# Mutations in a minibinder against a Haliscomenobacter DUF4274 protein

The target was a DUF4274 domain-containing protein from Haliscomenobacter.

Target sequence: MIFIEEKTIDLAIDAISDSDERYDAALESIESQQSELMAYIFGEDEATFSEEEKDFLLYLLLIIWEAVRLKVDPIAPVTSDMLSDAEEASWEKMEANVGKKFRERLDEFFEETKQEDLLAFIEDALLDDEDSPVSKEGREPMFVMLKAVIDCLDKIN

Starting binder sequence: RRDWRRWAELMSPRQLAERFLRLFARYLYLLPRYPEGSPERERAGRAAEAAFRRLPSEYRRRLEEAGGREEQLQAVRDLRAALRAAQ

Predicted structure:
Amino acid sequence: MIFIEEKTIDLAIDAISDSDERYDAALESIESQQSELMAYIFGEDEATFSEEEKDFLLYLLLIIWEAVRLKVDPIAPVTSDMLSDAEEASWEKMEANVGKKFRERLDEFFEETKQEDLLAFIEDALLDDEDSPVSKEGREPMFVMLKAVIDCLDKIN
Amino acid sequence: RRDWRRWAELMSPRQLAERFLRLFARYLYLLPRYPEGSPERERAGRAAEAAFRRLPSEYRRRLEEAGGREEQLQAVRDLRAALRAAQ
Repeated sequence: MIFIEEKTIDLAIDAISDSDERYDAALESIESQQSELMAYIFGEDEATFSEEEKDFLLYLLLIIWEAVRLKVDPIAPVTSDMLSDAEEASWEKMEANVGKKFRERLDEFFEETKQEDLLAFIEDALLDDEDSPVSKEGREPMFVMLKAVIDCLDKIN
Repeated sequence: RRDWRRWAELMSPRQLAERFLRLFARYLYLLPRYPEGSPERERAGRAAEAAFRRLPSEYRRRLEEAGGREEQLQAVRDLRAALRAAQ
């Protein structure tokens, strides 16, 4: 996939954060085009994430989706098999780095990714303790899920 | 504002199985790093348990035969492969 640079991500943040209309349009777009991705992210029970954490996950997902939409048309649908493979690969990498702090384990992901600006965006969003609605125990699973989305969108487009 | 339950209610038996396998794998990957009772392990365990209760019975039997963590991870991989082959 074409590289999604920080400037494009900043435009997407502004769109999703400052306009209910653009937020709703992005949500309708991803719901219509990415049913298996939506099932991956939102096919959950109450034990996976809190209500506030789920709202933040959707917010970050819509920023990623909007940023990709600014540069890619059409966007191919990702499959549940692709998402499962991407998530498993990340967990295997996390296990290989056992004993390191969460941030230190991310170094290998940044070395391997072709979308380092998108990955930096989700890292920054999840590690901002003062404003982040994501608990410490929710950060790693949420990072792994959003990274799987980025990896699959990159691979198929 | 958003109806997350709508997405969960629309999941097929196959999607429920795939979701369970993903959540169980997360739990298994967290076990070596977090002690029993830690928030990370407890959250992952509760999520996997909730998903297990929705799992069709044919998948439950295969998982119950696995012994330790390594065998359980292999069972997850084997069941993923079986789900893909059935498509």

All structures and outcomes were computed, not measured, with each effect derived by comparing predicted complexes.

Step 1. Here L23F/R84S lowered predicted binding relative to the starting binder, which remained the working design. Binder Arg84, on helix 5, had formed salt bridges with target Asp81 and Asp85, whereas serine offered only a hydrogen bond to Asp81. On helix 2, binder Leu23 had grazed target Thr48, and its replacement rested against Glu44. Losing a positive charge beside two aspartates was a plausible cost, although the mutations were not separated.

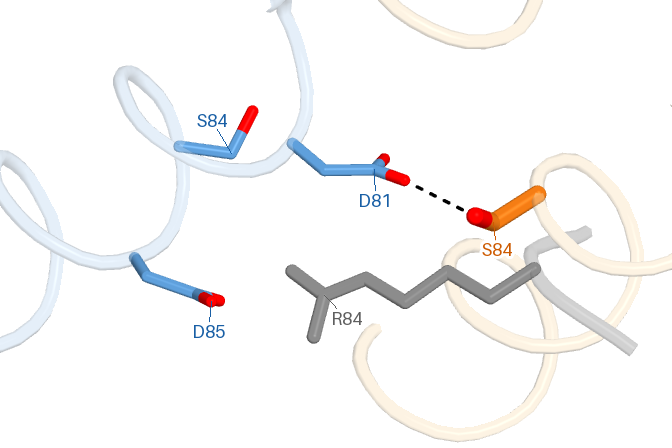
R84S is shown with the old side chain in gray, the new one in orange, and target Asp81, Ser84 and Asp85 in blue. Each close-up shows one of several predicted models, with close polar atoms joined by dashes; the text goes by what most predictions agree on, which may be fewer bonds.

Step 2. The Y29R variant was compared with the working design, and its predicted binding was judged worse. Binder Tyr29, on helix 2, had hydrogen-bonded to target Glu88 and lain against Glu88, Trp91, Glu92 and Glu95. Arginine formed salt bridges with all three glutamates, but binder Leu30 lost target Trp91 and binder Arg77 lost target Glu92. Added charge apparently could not replace the ring's fit, even on this acidic helix.

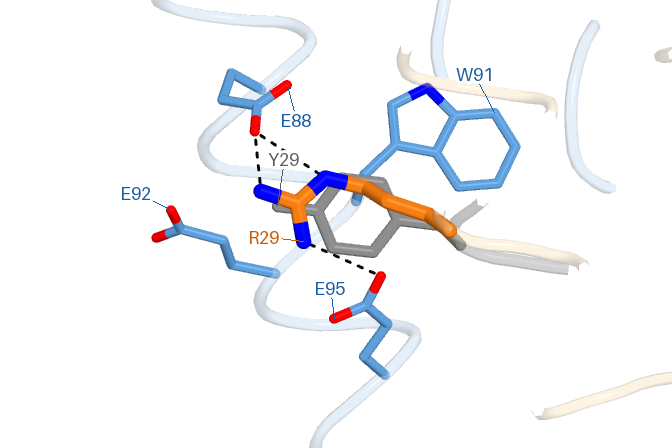
Y29R is shown beside target Glu88, Trp91, Glu92 and Glu95.

Step 3. Modelling of R33V/R84F placed it far below the working design. Valine at binder position 33 touched target Glu95 and Val98 but gave up the arginine's salt bridge to Glu140. Binder Phe84 still lay against target Asp81, without the bridges to Asp81 and Asp85. Both mutations traded charge pairing for nonpolar contact, and either could have caused the loss.

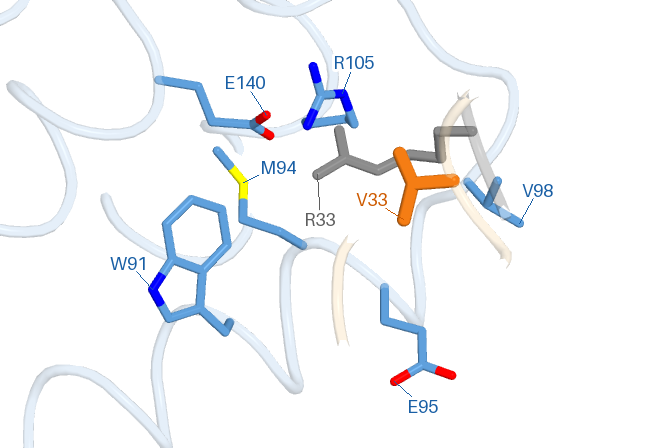
R33V is shown with target residues including Glu95, Val98, Arg105 and Glu140.

Step 4. The R22Y variant was predicted to be a far worse binder than the working design. Binder Arg22, on helix 2, had rested against target Tyr40 and Glu87. The variant could not be placed reliably on the target, so its contacts offered no explanation.

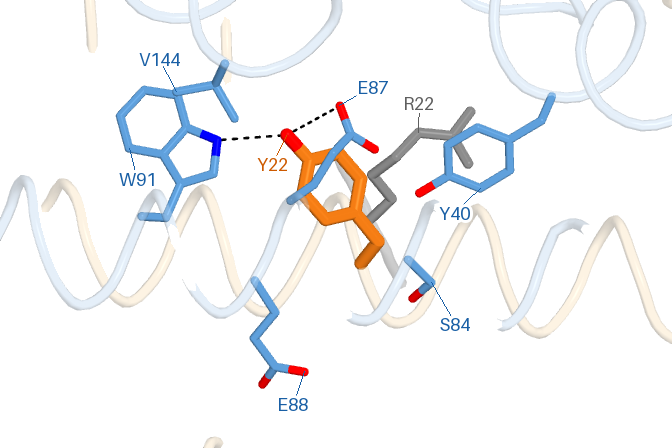
R22Y is shown with target residues including Tyr40, Ser84 and Glu87.

Step 5. Here W7Y raised predicted binding, and the variant became the working design. Binder Trp7, on helix 1, had lain against target Glu31, Met38 and Phe42. Tyrosine preserved the contacts with Met38 and Phe42 and added a hydrogen bond to Glu31. A ring tipped with a hydroxyl probably suited this hydrophobic patch with an acidic edge.

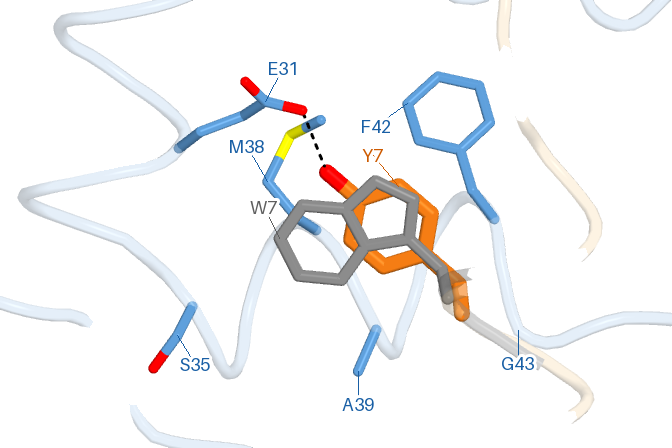
W7Y is shown with target residues including Glu31, Met38 and Phe42.

Step 6. The Y7F/Y29R variant was set against the working design, and its computed binding was far worse. Binder Phe7 lacked the hydrogen bond to target Glu31 and lost contact with Phe42. Binder Arg29 again replaced the tyrosine's hydrogen bond with bridges to target Glu88, Glu92 and Glu95, while binder Leu30 left target Trp91. The drop exceeded that for Y29R alone, hinting that the Tyr7 hydroxyl mattered, although the working design had since changed.

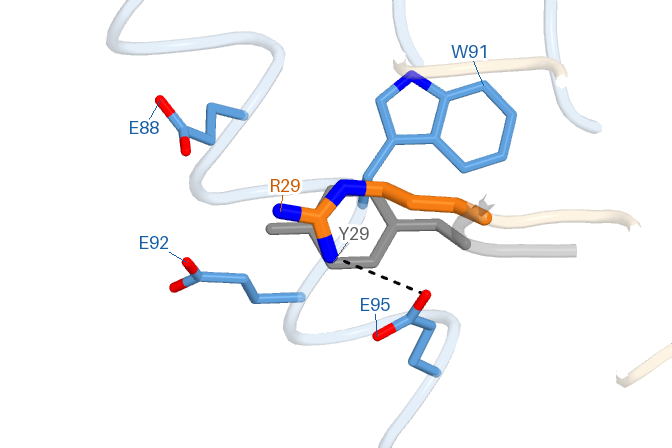
Y29R is shown among target Glu88, Trp91, Glu92 and Glu95.

Step 7. Modelling of R1S/Y34L placed it above the working design, and both loop mutations were carried forward with W7Y. Binder Arg1 had only brushed target Asp55, and serine made no lasting contact. Binder Leu34 exchanged the tyrosine's hydrogen bond to target Glu140 for packing against Glu137. Elsewhere, binder Glu18 and Arg19 gained hydrogen bonds to target Ser84 and the Ala39 backbone, respectively. The benefit may have come from better seating of helix 2, but neither mutation could be credited alone.

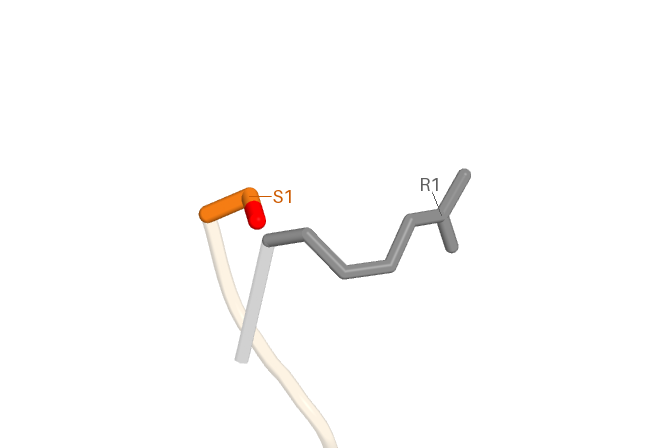
R1S is shown with the old binder laid onto the new pose and no target residue close enough to draw.

Step 8. Made on the new working design, Y7F/Y29R gave a far worse predicted binder. Binder Phe7 touched target Met38 and Ala39 but lost the tyrosine's contacts with Glu31 and Phe42. Binder Arg29 paired with target Glu88 and Glu95, while binder Arg77 lost its bridge to target Glu92. As in step 6, new salt bridges did not appear to compensate for removing the two tyrosines.

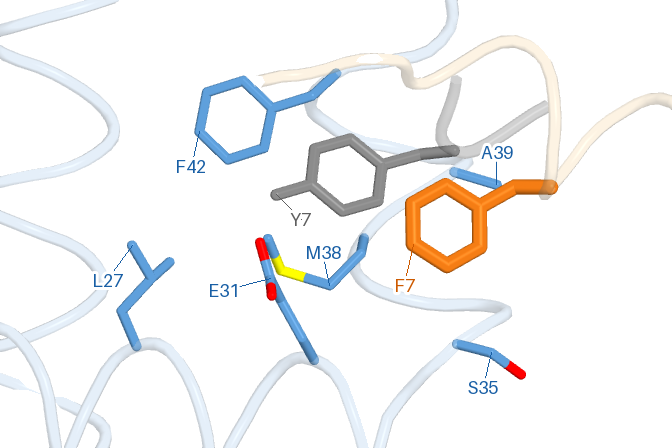
Y7F is shown with target residues including Glu31, Met38, Ala39 and Phe42.

Step 9. Here Y29S sharply lowered predicted binding. Binder Tyr29 had hydrogen-bonded to target Glu88 and covered Trp91 and Glu95, whereas serine scarcely reached Glu95. The binder shifted, and its Glu18 and Arg19 lost hydrogen bonds to target Ser80 and to the backbone of Ala39 and Gly43. Since arginine had also fared worse, the site seemed to favor the tyrosine ring over length or a hydroxyl alone.

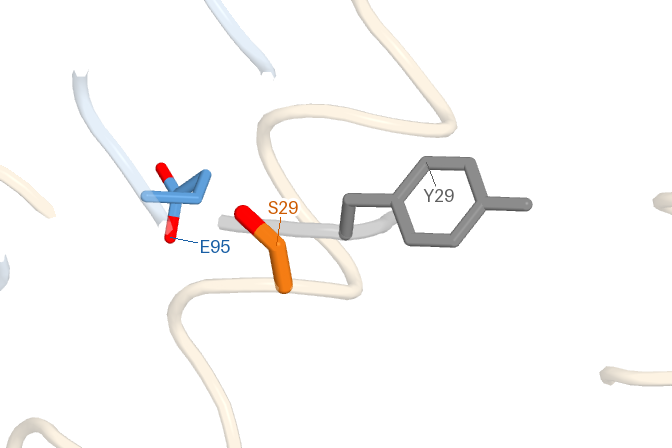
Y29S is shown near target Glu95, with the old binder laid onto the new pose.

Step 10. The R5N/L23R variant was compared with the working design, and its expected binding was judged worse. Binder Arg5 and Leu23 had made only glancing contact with target Phe42 and Glu44, respectively. Binder Asn5 now rested on target Glu44, while binder Arg23 hydrogen-bonded to that residue's backbone and formed a salt bridge with target Glu46. These added contacts did not explain the decline.

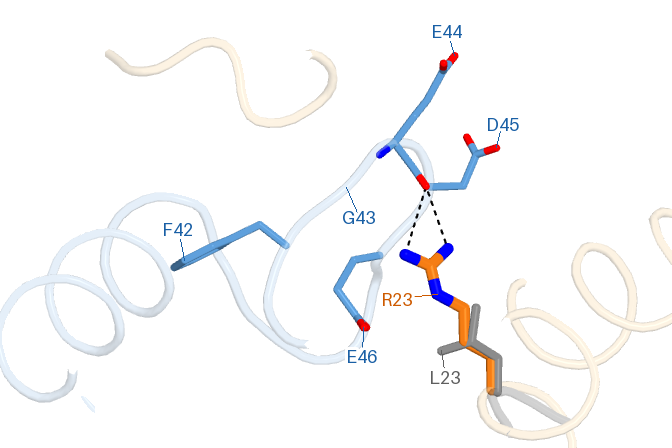
L23R is shown beside the target stretch from Phe42 to Glu46.

Step 11. Modelling of R26F placed it far below the working design. Binder Arg26, on helix 2, had bridged target Glu44 and Glu87 while lying against Trp91 and Met145. Phenylalanine kept Trp91 and met target Met94, Val98 and Glu140 in a displaced pose, with neither bridge. Arginine probably suited the site because its aliphatic stem could meet hydrophobic residues while its charged tip reached both glutamates.

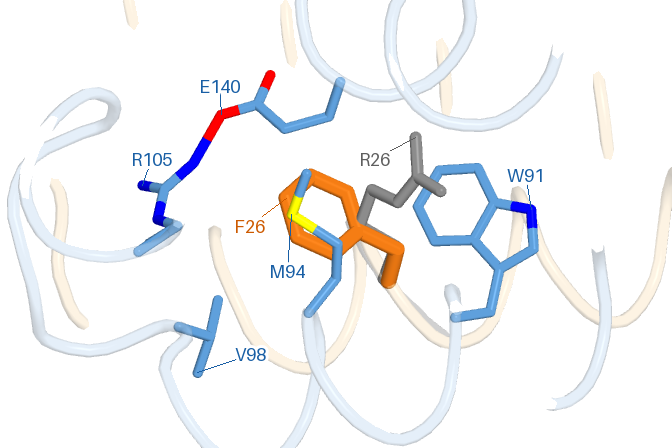
R26F is shown near target Trp91, Met94, Val98 and Glu140, with the old binder laid onto the new pose.

Step 12. The E18D/Y27R variant was predicted to bind far worse than the working design. Binder Glu18 had hydrogen-bonded to target Ser80 and Ser84. The shorter aspartate held only Ser84 and remained near the like charge of target Asp81. Binder Tyr27 had hydrogen-bonded to target Thr48, whereas arginine found no stable partner. Either loss on helix 2 could have contributed.

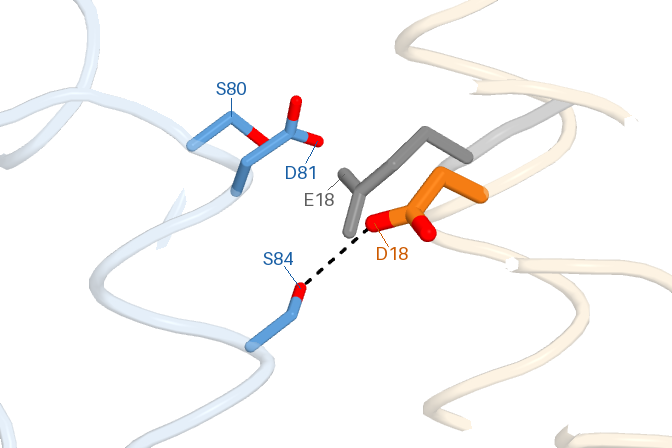
E18D is shown beside target Ser80, Asp81 and Ser84.

Step 13. Here R77Y greatly lowered predicted binding. Binder Arg77, on helix 5, had formed salt bridges with target Glu88 and Glu92, but tyrosine made no persistent contact. The binder moved, breaking the links from its Arg26 to target Glu87 and from its Tyr29 to target Glu88. The charge pairing of Arg77 may therefore have helped hold helix 2 in place.

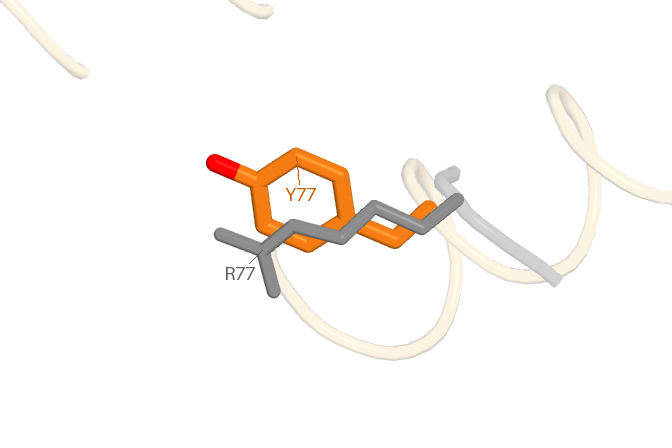
R77Y is shown with the old binder laid onto the new pose and no target residue near enough to include.

Step 14. The R22Y/R26K variant was set against the working design, and its modelled binding was far worse. Binder Tyr22 contacted target Glu87 and Glu88 in place of the arginine's partners, Tyr40 and Ser84. Binder Lys26 kept target Trp91 but, despite its charge, lost both salt bridges, along with the Met145 contact. Because R22Y alone had been very damaging earlier, the lysine's share remained uncertain.

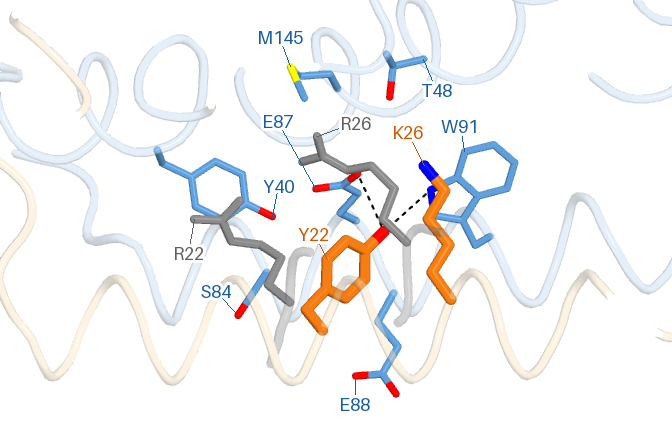
R22Y/R26K is shown with target residues including Tyr40, Glu87, Glu88 and Trp91.

Step 15. Modelling of R19H placed it about level with the working design, which was retained. Binder Arg19 had hydrogen-bonded to the target backbone at Ala39 and Gly43. Histidine stayed against Gly43 and bonded to the Glu44 backbone, while binder Arg54 gained a salt bridge to target Glu44. One set of backbone contacts seemed able to stand in for another.

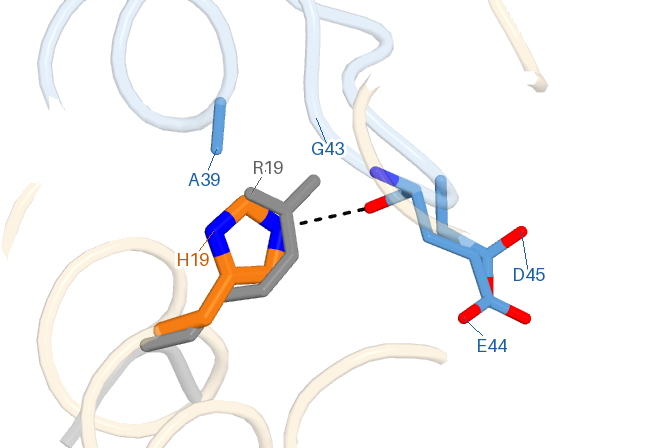
R19H is shown beside target Ala39, Gly43, Glu44 and Asp45.

Step 16. The R22K variant was predicted to be about as good a binder as the working design and was not carried forward. Binder Lys22 stayed against target Tyr40 and hydrogen-bonded to its backbone instead of to target Ser84. Taken with R22Y, this suggested a preference for a long, flexible, positive side chain.

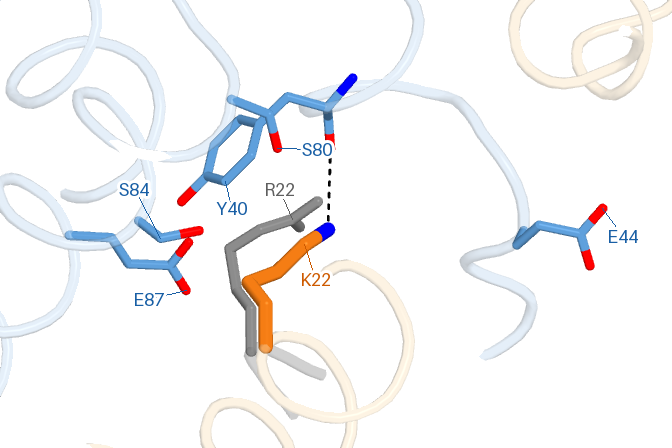
R22K is shown with target residues including Tyr40, Ser84 and Glu87.

Step 17. Here E18M/Y27K strongly lowered predicted binding. Binder Met18 removed the like-charge pairing with target Asp81 but also the hydrogen bonds to Ser80 and Ser84. Binder Lys27 preserved a hydrogen bond to target Thr48. As in step 12, the cost could have come from weaker contact with the serines, loss of the binder's Tyr27 ring, or both.

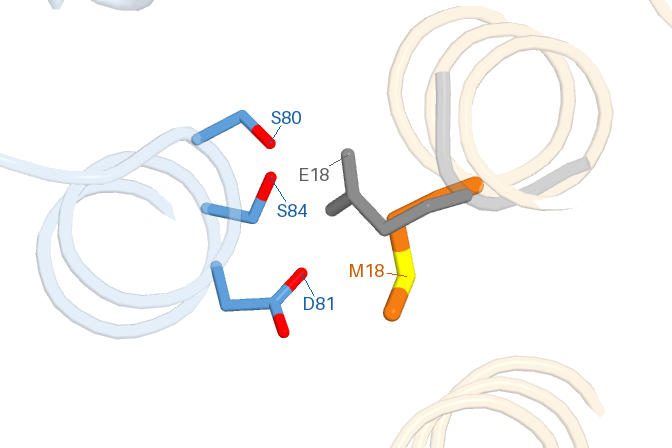
E18M is shown beside target Ser80, Asp81 and Ser84.

The best design overall was that of step 7, carrying R1S/W7Y/Y34L. It was predicted to bind far better than the starting binder, and its interface was modelled with confidence.

Final sequence: SRDWRRYAELMSPRQLAERFLRLFARYLYLLPRLPEGSPERERAGRAAEAAFRRLPSEYRRRLEEAGGREEQLQAVRDLRAALRAAQ

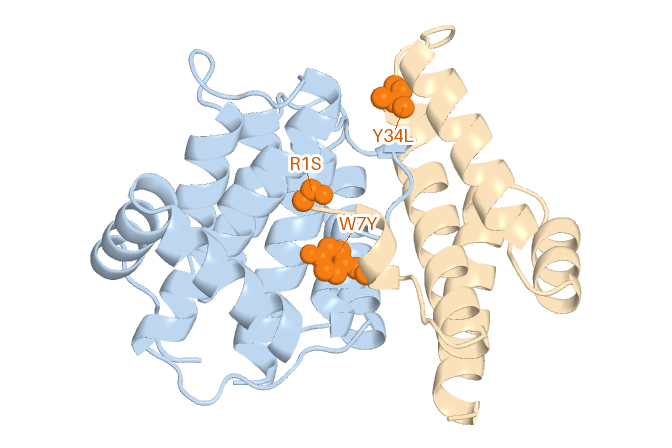
The whole final complex is shown with the target in pale blue, the binder in pale orange and the side chains changed by R1S/W7Y/Y34L as orange spheres.

On this acidic target, the predictions favored well-placed arginines and tyrosines. Single mutations pointed to binder Arg26 between target Glu44 and Glu87, binder Tyr29 against target Glu88 and Trp91, and binder Arg77 beside target Glu88 and Glu92. Binder position 7 did best with tyrosine, which joined target Glu31 to the Met38 and Phe42 patch. Binder position 22 accepted arginine or lysine, and position 19 accepted arginine or histidine bonded to the target backbone. Less certain evidence from paired mutations supported adopting Ser1 with Leu34 and keeping Glu18, Tyr27, Arg33 and Arg84 in the binder. The predictions disfavored the aromatic replacements tried at binder positions 22, 26 and 77, a small side chain at 29, and exchanging Tyr29 for arginine, even though that added salt bridges.